The difficulty with this site is that it asks for two kinds of chemistry at once. The target is adenylate kinase 4 from *Anaeramoeba ignava*, an enzyme of the family that shuttles phosphate between nucleotides. One part of the surface is greasy, built from Phe39, Ile43, Ala53, Val57, Leu62, Val63 and Val68. Next to it lies a strongly charged stretch with Arg93, Arg132, Arg165, Lys166, Asp167 and Arg176. A binder has to bury nonpolar side chains in the first part and place matching charges over the second.

The structures and the binding outcomes below all come from computation; nobody has measured them.

Target sequence: MEFKKFLSFLGPPGCGKGTQAPKVTDKYQLQFLSTGDVFRQAIKDETDLGKKAKDFVSNGKLVPDSIVIDMISERIFEEVKKTEGILFDGFPRTYTQAIALDKMLQKFRARVHAVISFDVPDSVLFERITGRLTHIPSGRTYHKTFKPPKIPMKDDVTGEDLVQRKDDTPEYLTRRLKEFHENADLIKDHYRKLGVLISVNANQSINSVTNEVLTSINKLLK

The starting binder is a small helical protein of 93 residues. Helix 4 lies over the greasy patch, helix 3 faces the charged stretch, and the loop before helix 3 runs along the target's Ile136, Pro137 and Ser138.

Starting binder sequence: MTIKEKYEKFKELLLKLAEELIKEGDLEDAKSIEGFIDALEEYLEENPDIESYELFEEVIEEEFDKNFKNSKYGPDELYNAIMLAFFLVFYIQ

Each variant is compared with the parent, meaning the best design so far.

### Tyrosine 43 to glutamate, serine 52 to methionine

Binding was evaluated for tyrosine 43 to glutamate with serine 52 to methionine, a pair predicted to hurt binding badly. The parent stays. In the parent, Tyr43 on helix 2 only grazes the target's Ile136 and Arg165. Ser52, in the loop, sits against the target's Ser138, and its backbone hydrogen bonds with the backbone of Pro137. The model can't place the variant reliably, so there are no new contacts to read. One possible reason is that methionine is too bulky for the spot serine fills, but the pair isn't separated.

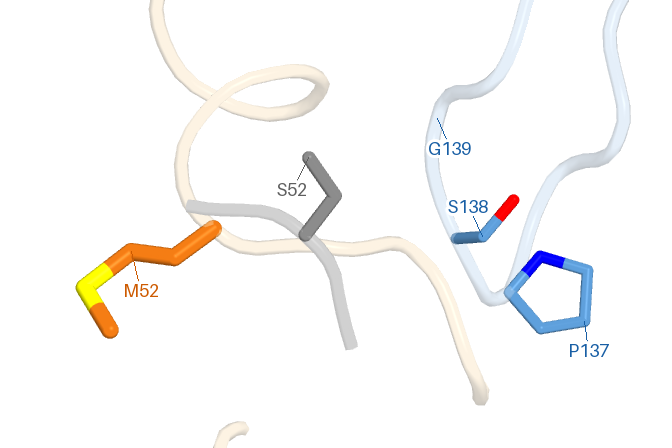
Serine 52 to methionine, with the old side chain in gray, the new one in orange and the target's Pro137, Ser138 and Gly139 in blue; the variant is laid onto the earlier design's pose. Dashes in these pictures mark polar contacts in a single prediction; the text follows the consensus of the predictions, so the two can differ.

### Leucine 17 to phenylalanine, leucine 55 to alanine

Once leucine 17 to phenylalanine and leucine 55 to alanine are introduced, the binder becomes a far weaker one by prediction, and the parent is kept. Leu17, on helix 1, rests on the target's Gly60; Phe17 reaches Val57 and Lys61 as well. Leu55, on helix 3, packs against the target's Thr134, Ile136, Gly139 and Arg165, while Ala55 holds no lasting contact. The likelier cause is the packing lost at 55, since alanine is too small to replace leucine there, though the phenylalanine can't be cleared.

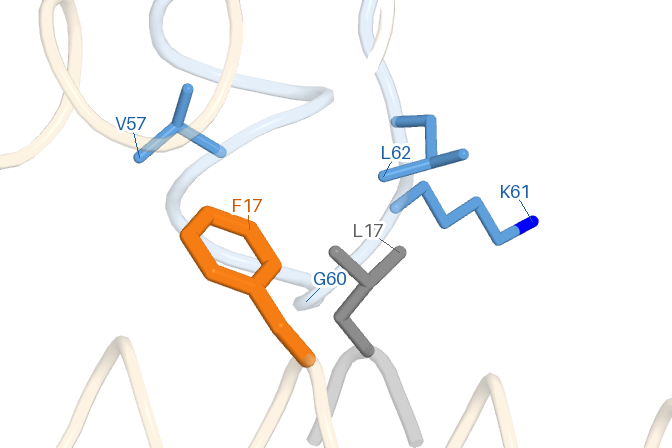
Leucine 17 to phenylalanine, shown with the target's Val57, Gly60, Lys61 and Leu62.

### Isoleucine 50 to arginine, tyrosine 91 to alanine

For this binder, isoleucine 50 to arginine together with tyrosine 91 to alanine is expected to hinder binding severely. The parent doesn't change. Ile50, in the loop, packs on the target's Ile136, and Arg50 finds no stable partner. Tyr91, near the end of helix 4, lies on the target's Arg40, and Ala91 still touches it. The loop also loses Asp49's packing on Pro137 and Glu51's backbone hydrogen bond with that residue. A charged side chain is a poor match for Ile136, which may be why the loop loosens, but the smaller side chain at 91 could contribute.

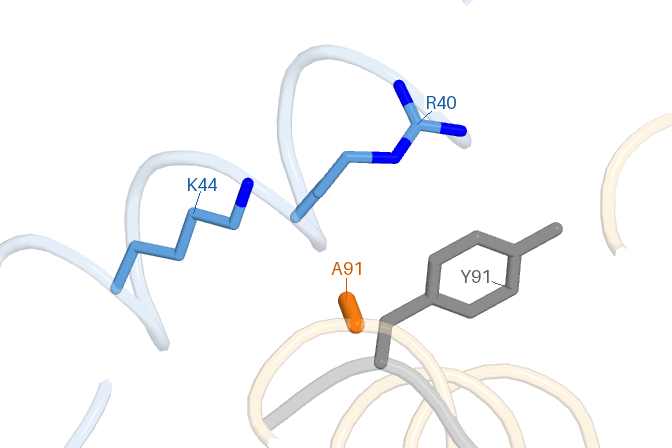
Tyrosine 91 to alanine, shown with the target's Arg40 and Lys44.

### Glutamate 77 to glutamine, leucine 84 to arginine

Carrying glutamate 77 to glutamine and leucine 84 to arginine, the binder is, in relation to the parent, greatly impaired in predicted binding, so the parent stands. Both positions are on helix 4. Leu84 packs into the target's Phe39, Ile43, Ala53 and Val63; Arg84 keeps Phe39, adds Val68 and drops the rest. Glu77 packs on the target's Val63 and Pro64, whereas Gln77 makes only faint contact with Leu62 and Asp65. A plausible reason is the cost of putting a positive charge among nonpolar side chains, with the share due to Gln77 unknown.

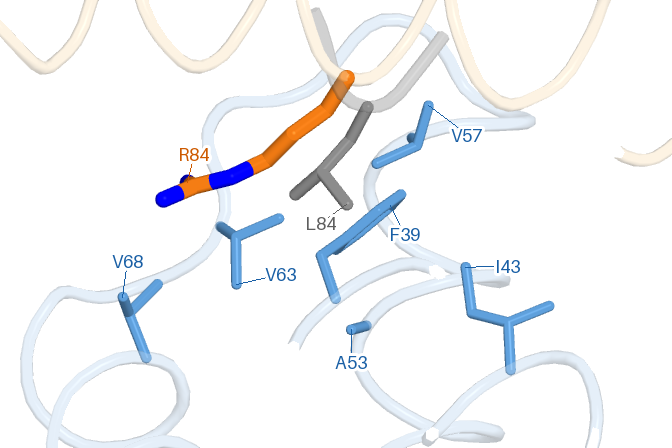
Leucine 84 to arginine, shown with the target's Phe39, Ile43, Ala53, Val57, Val63 and Val68.

### Leucine 13 to asparagine, proline 75 to tryptophan

Binding was evaluated for leucine 13 to asparagine with proline 75 to tryptophan, which is predicted to hurt binding. The parent remains. Leu13, on helix 1, lightly touches the target's Val57 and Ser58, and Asn13 keeps only a light touch on Val57. Pro75, at the start of helix 4, is marginal to the target's Arg93, while Trp75 packs on both Arg93 and Thr94. The added contact doesn't rescue the variant. Polar asparagine may suit the neighborhood of Val57 less well than leucine, but these contacts don't settle which substitution does the harm.

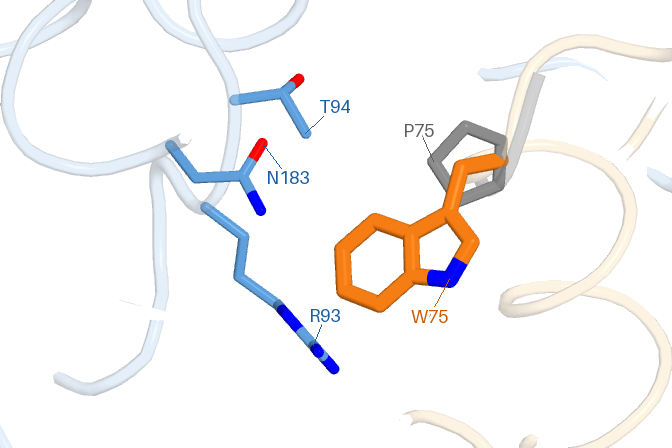
Proline 75 to tryptophan, shown with the target's Arg93, Thr94 and Asn183.

### Glutamate 77 to lysine, leucine 84 to serine

Once glutamate 77 to lysine and leucine 84 to serine are introduced, the binder becomes a much weaker one in the model, and the parent is retained. Ser84 still meets the target's Phe39 and picks up Val57, but loses Ile43, Ala53 and Val63. Lys77 has only slight contact with the target's Leu62 and Asp65. Serine is small and polar, so it probably leaves the greasy pocket poorly filled. Position 77 changes here too, so the drop can't be charged to 84 alone.

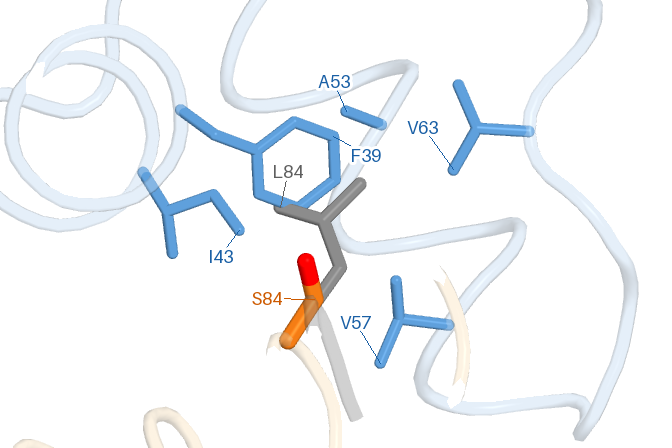
Leucine 84 to serine, shown with the target's Phe39, Ile43, Ala53, Val57 and Val63.

### Leucine 78 to glycine, asparagine 80 to glutamine

For this binder, leucine 78 to glycine plus asparagine 80 to glutamine is predicted to hinder binding strongly. The parent holds. Both residues are on helix 4. Leu78 packs on the target's Leu62. Asn80 hydrogen bonds to the target's Asp65 and to the backbone of Val63, and packs on Val63 and Val68. The variant has no dependable predicted placement, so its own contacts are unknown. Glycine has no side chain to cover Leu62 and tends to destabilize helices, which may be enough, though glutamine could also disturb a well-fitted spot.

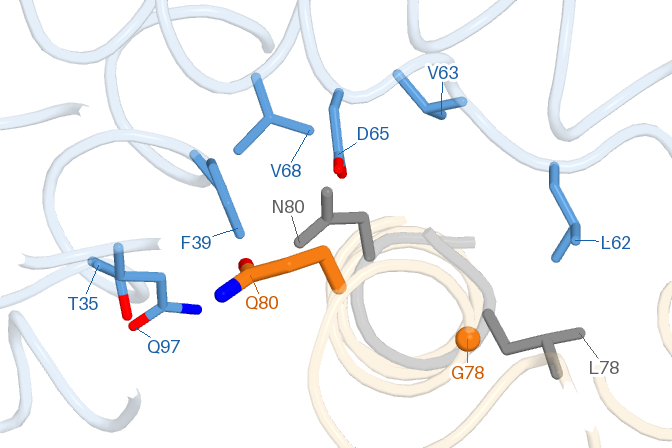
Leucine 78 to glycine and asparagine 80 to glutamine, shown with the target's Thr35, Phe39, Leu62, Val63, Asp65, Val68 and Gln97.

### Leucine 13 to arginine

Carrying leucine 13 to arginine, the binder is, in relation to the parent, impaired in predicted binding. The parent stays in place. This substitution is alone, so the result belongs to position 13. Arg13 gains a hydrogen bond to the target's Ser58, while the nearby Leu17 loses its packing on Gly60. The new hydrogen bond evidently doesn't pay for the change. A nonpolar side chain seems to fit better beside Val57, which also agrees with the earlier asparagine variant.

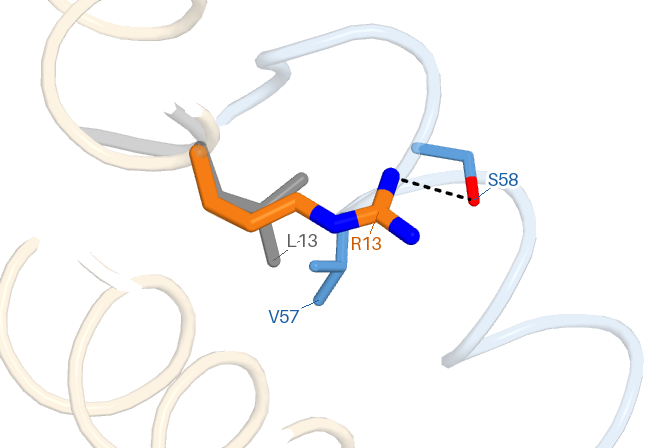
Leucine 13 to arginine, shown with the target's Val57 and Ser58.

### Glutamate 20 to aspartate, tyrosine 43 to phenylalanine

Binding was evaluated for glutamate 20 to aspartate with tyrosine 43 to phenylalanine, which is predicted neither to help nor to hurt. The parent is not replaced. Glu20, on helix 1, packs on the target's Gly60; Asp20 moves to Lys61 and forms a salt bridge with it. Phe43 retains a faint contact with the target's Arg165. Aspartate keeps the negative charge and phenylalanine keeps the aromatic ring, so it's reasonable that little changes overall.

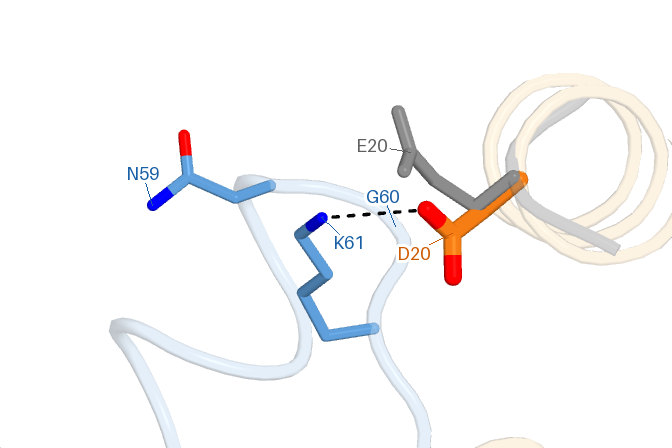
Glutamate 20 to aspartate, shown with the target's Asn59, Gly60 and Lys61.

### Leucine 17 to glutamate, serine 52 to asparagine

Once leucine 17 to glutamate and serine 52 to asparagine are introduced, the binder becomes a far weaker one, according to the prediction. The parent continues. No reliable placement comes out, so what Glu17 and Asn52 would touch can't be said. In the parent, Leu17 covers the target's Gly60 and Ser52 sits on Ser138. Asparagine is polar like serine but larger, so size may matter at 52. The charge introduced at 17 is an equally open suspect.

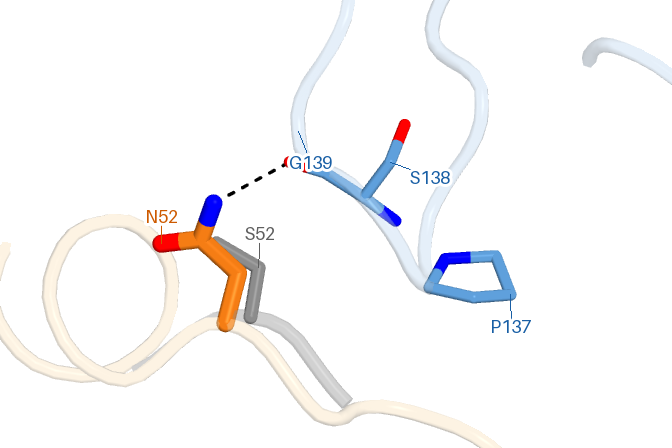
Serine 52 to asparagine, shown with the target's Pro137, Ser138 and Gly139.

### Aspartate 49 to phenylalanine, serine 52 to tryptophan

For this binder, aspartate 49 to phenylalanine with serine 52 to tryptophan is expected to hinder binding heavily, and the parent is unchanged. Both lie in the loop, where Asp49 packs on the target's Pro137 and Ser52 on Ser138. Again the model offers no credible pose. Two large aromatic side chains may simply not fit where the loop runs so close to the target, but the contacts can't say which one matters.

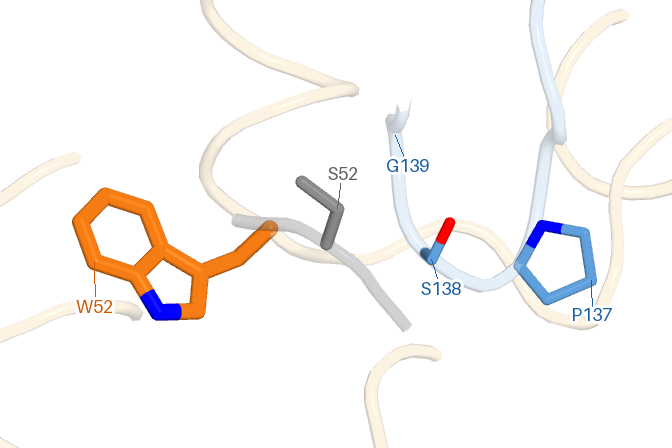
Serine 52 to tryptophan, shown with the target's Pro137, Ser138 and Gly139, the variant laid onto the earlier design's pose.

### Leucine 84 to phenylalanine

Carrying leucine 84 to phenylalanine, the binder is, in relation to the parent, improved in predicted binding. This variant becomes the new parent. Phe84 keeps the target's Phe39, Ile43 and Ala53 and adds Gly50, Lys54 and Val57, giving up Val63. Nearby, Leu13 now packs on Val57 and Leu88 on Ile43. The substitution is alone, so the gain is its own. The likely reason is that a larger nonpolar side chain fills more of the greasy pocket.

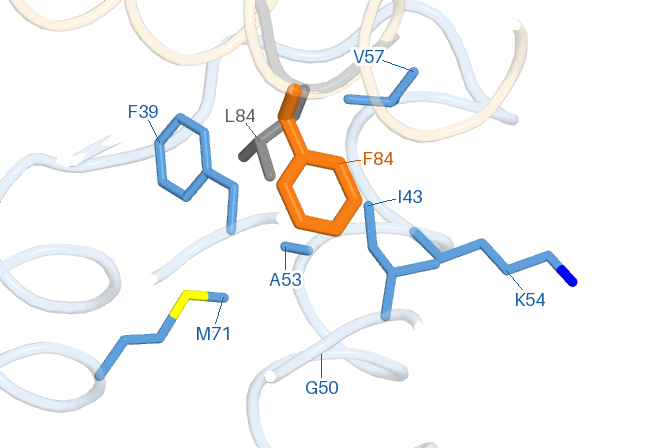
Leucine 84 to phenylalanine, shown with the target's Phe39, Ile43, Gly50, Ala53, Lys54, Val57 and Met71.

### Phenylalanine 84 to asparagine

Binding was evaluated for phenylalanine 84 to asparagine, which is predicted to hurt binding greatly. The parent with Phe84 is kept. Asn84 hydrogen bonds to the target's Asp65 and packs on Val68, but every pocket contact of Phe84 is gone. The whole binder also shifts, and Lys16 loses its hydrogen bond to the backbone of the target's Ser58. With no second substitution involved, the inference is fairly clean: a small polar side chain can't do the work of a buried aromatic one.

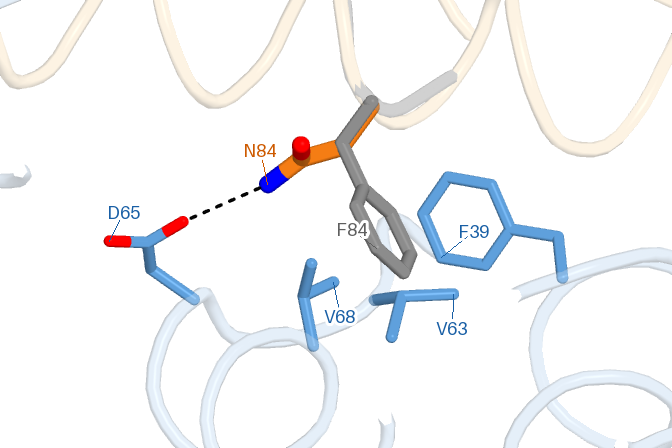
Phenylalanine 84 to asparagine, shown with the target's Phe39, Val63, Asp65 and Val68, the old binder laid onto the new pose.

### Alanine 81 to serine, isoleucine 92 to aspartate

Once alanine 81 to serine and isoleucine 92 to aspartate are introduced, the binder becomes a tighter one by prediction, and this variant is now the parent. Ala81, on helix 4, packs on the target's Leu62 and Val63. Ser81 keeps Leu62 and hydrogen bonds to the backbone of Val63. Ile92, close to the binder's end, packs on the target's Ile43, while Asp92 has no lasting contact. The new hydrogen bond is the natural candidate for the gain, but the two substitutions were never tested apart.

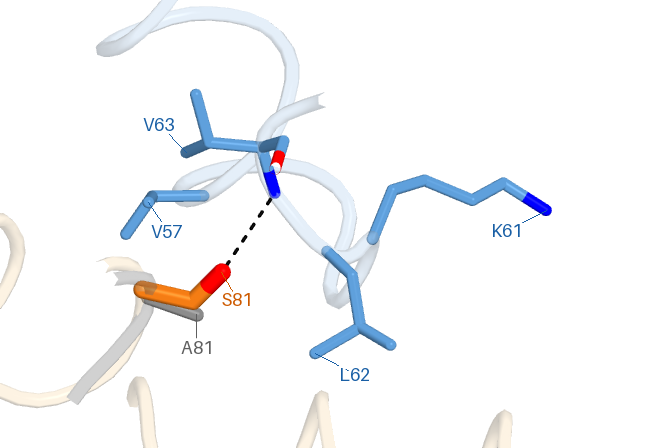
Alanine 81 to serine, shown with the target's Val57, Lys61, Leu62 and Val63.

### Glutamate 57 to methionine, phenylalanine 84 to serine

For this binder, glutamate 57 to methionine and phenylalanine 84 to serine are together predicted to hinder binding by a wide margin. The parent stays. Ser84 keeps the target's Phe39 but loses Ile43, Gly50, Ala53, Lys54 and Met71. Glu57, on helix 3, barely meets the target's Arg40, and Met57 has no stable contact. The emptied pocket is the likelier reason, since Glu57 had little to lose, but the pair leaves some doubt.

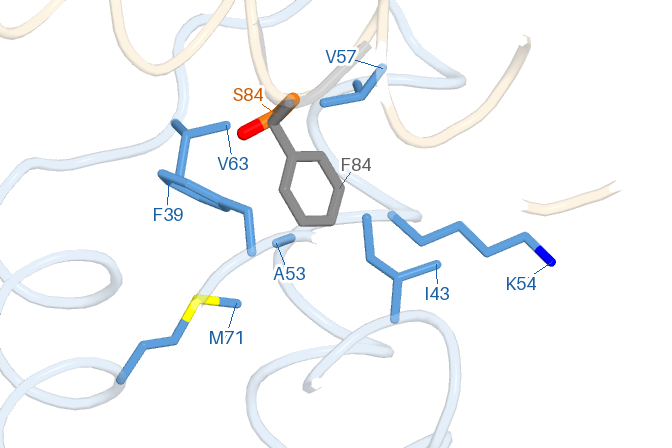
Phenylalanine 84 to serine, shown with the target's Phe39, Ile43, Ala53, Lys54, Val57, Val63 and Met71.

### Valine 59 to threonine, phenylalanine 84 to tyrosine

Carrying valine 59 to threonine and phenylalanine 84 to tyrosine, the binder is, in relation to the parent, essentially unchanged in predicted binding. The parent is retained. Tyr84 keeps all of Phe84's contacts, adds the target's Val57 and hydrogen bonds to the backbone of Gly50. On helix 3, Thr59 grazes the target's Arg165 just as Val59 does, while Leu55 loses its packing on Thr134 and Arg165. Tyrosine keeps the ring that fills the pocket, and the losses around Leu55 may offset its extra hydrogen bond.

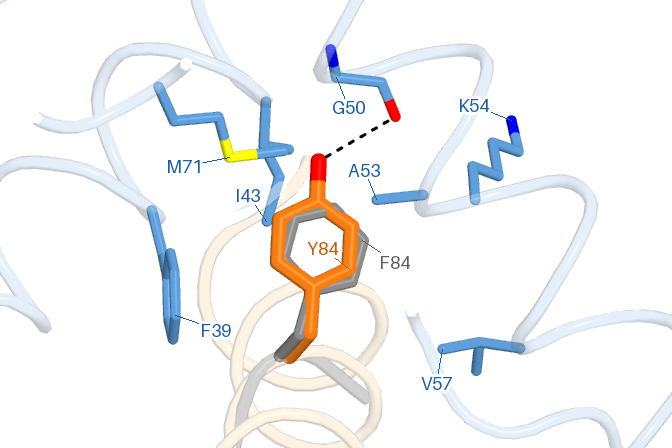
Phenylalanine 84 to tyrosine, shown with the target's Phe39, Ile43, Gly50, Ala53, Lys54, Val57 and Met71.

### Glutamate 58 to leucine

Binding was evaluated for glutamate 58 to leucine, which is predicted to leave binding about where it was. The parent is not replaced. Glu58, on helix 3, forms salt bridges with the target's Arg132 and Arg165; Leu58 only brushes Arg165. Losing two salt bridges at so little predicted cost is surprising. Perhaps they are worth little at this position, with the binder's Glu62 still paired to Arg165.

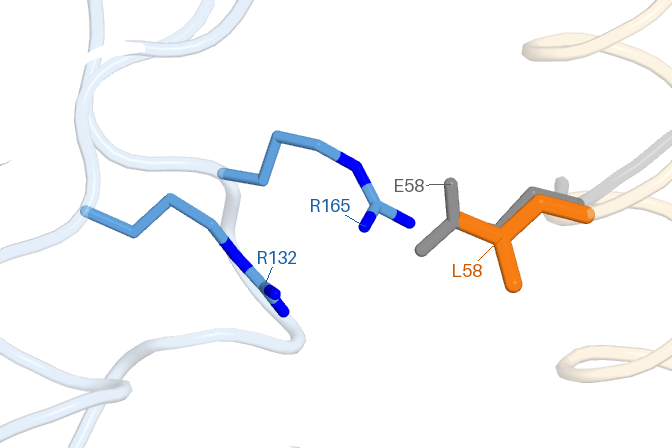
Glutamate 58 to leucine, shown with the target's Arg132 and Arg165.

### Tyrosine 43 to serine, leucine 88 to methionine

Once tyrosine 43 to serine and leucine 88 to methionine are introduced, the binder becomes a much weaker one in the prediction, so the parent stands. Met88, on helix 4, keeps the target's Lys54 and trades Ile43 for Val57. Ser43 loses the slight contacts of Tyr43. Farther off, Glu46 loses its salt bridge with the target's Lys166, and Ser52 its contacts with Ser138. These losses lie nearer to 43 in sequence, which hints at the missing aromatic ring, but the contacts don't fully explain so large a drop.

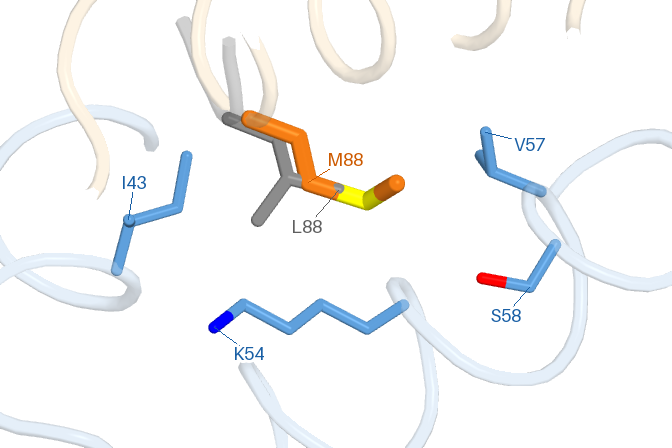
Leucine 88 to methionine, shown with the target's Ile43, Lys54, Val57 and Ser58.

### What this target wants from a binder

The best design is the parent that carries phenylalanine 84, serine 81 and aspartate 92. It is predicted to bind far better than the starting binder, with a confidently modelled interface.

Final binder sequence: MTIKEKYEKFKELLLKLAEELIKEGDLEDAKSIEGFIDALEEYLEENPDIESYELFEEVIEEEFDKNFKNSKYGPDELYNSIMFAFFLVFYDQ

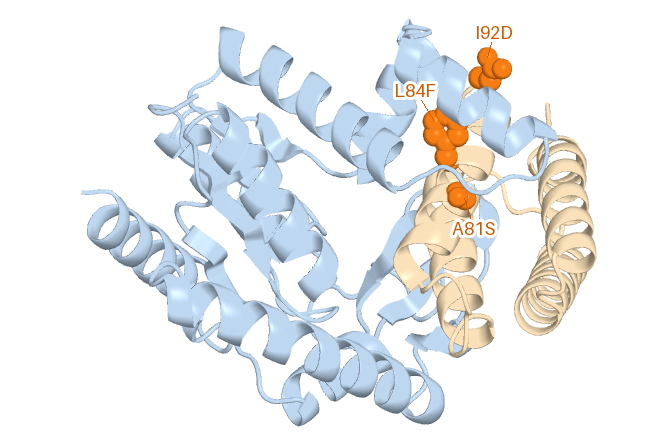
The whole final complex, with the target in pale blue, the binder in pale orange and the side chains that differ from the start as orange spheres.

The clearest lesson is at position 84. The predictions favor a large aromatic side chain in the pocket lined by the target's Phe39, Ile43, Gly50, Ala53 and Lys54. Phenylalanine beats leucine there, and tyrosine does about as well in a paired test. Asparagine fails on its own, and arginine and serine fail in company, so small or polar side chains are best avoided.

Position 13 favors leucine beside Val57 over arginine, and probably over asparagine. At position 81, serine looks promising because it can hydrogen bond to the backbone of Val63, though its benefit is tied up with aspartate 92. That same result suggests the contact of Ile92 can be given up.

In the loop, the modelling favors keeping Ser52 small: methionine, asparagine and tryptophan all coincide with large losses, each time with a second substitution present. Ile50 and Leu55 look like useful nonpolar contacts around Ile136, with the same reservation. At position 43 an aromatic side chain seems the safer choice, since phenylalanine is tolerated where glutamate and serine appear in failed pairs.

Over the charged stretch, the binder's Glu62, Asp65 and Lys66 pair with the target's Arg165, Arg93 and Asp167. They match by charge but were never tested. Glu58 is a caution here, because its salt bridges look strong on paper and yet leucine costs almost nothing in the predictions. For this target, filling the greasy pocket well is better supported than adding another charge pair.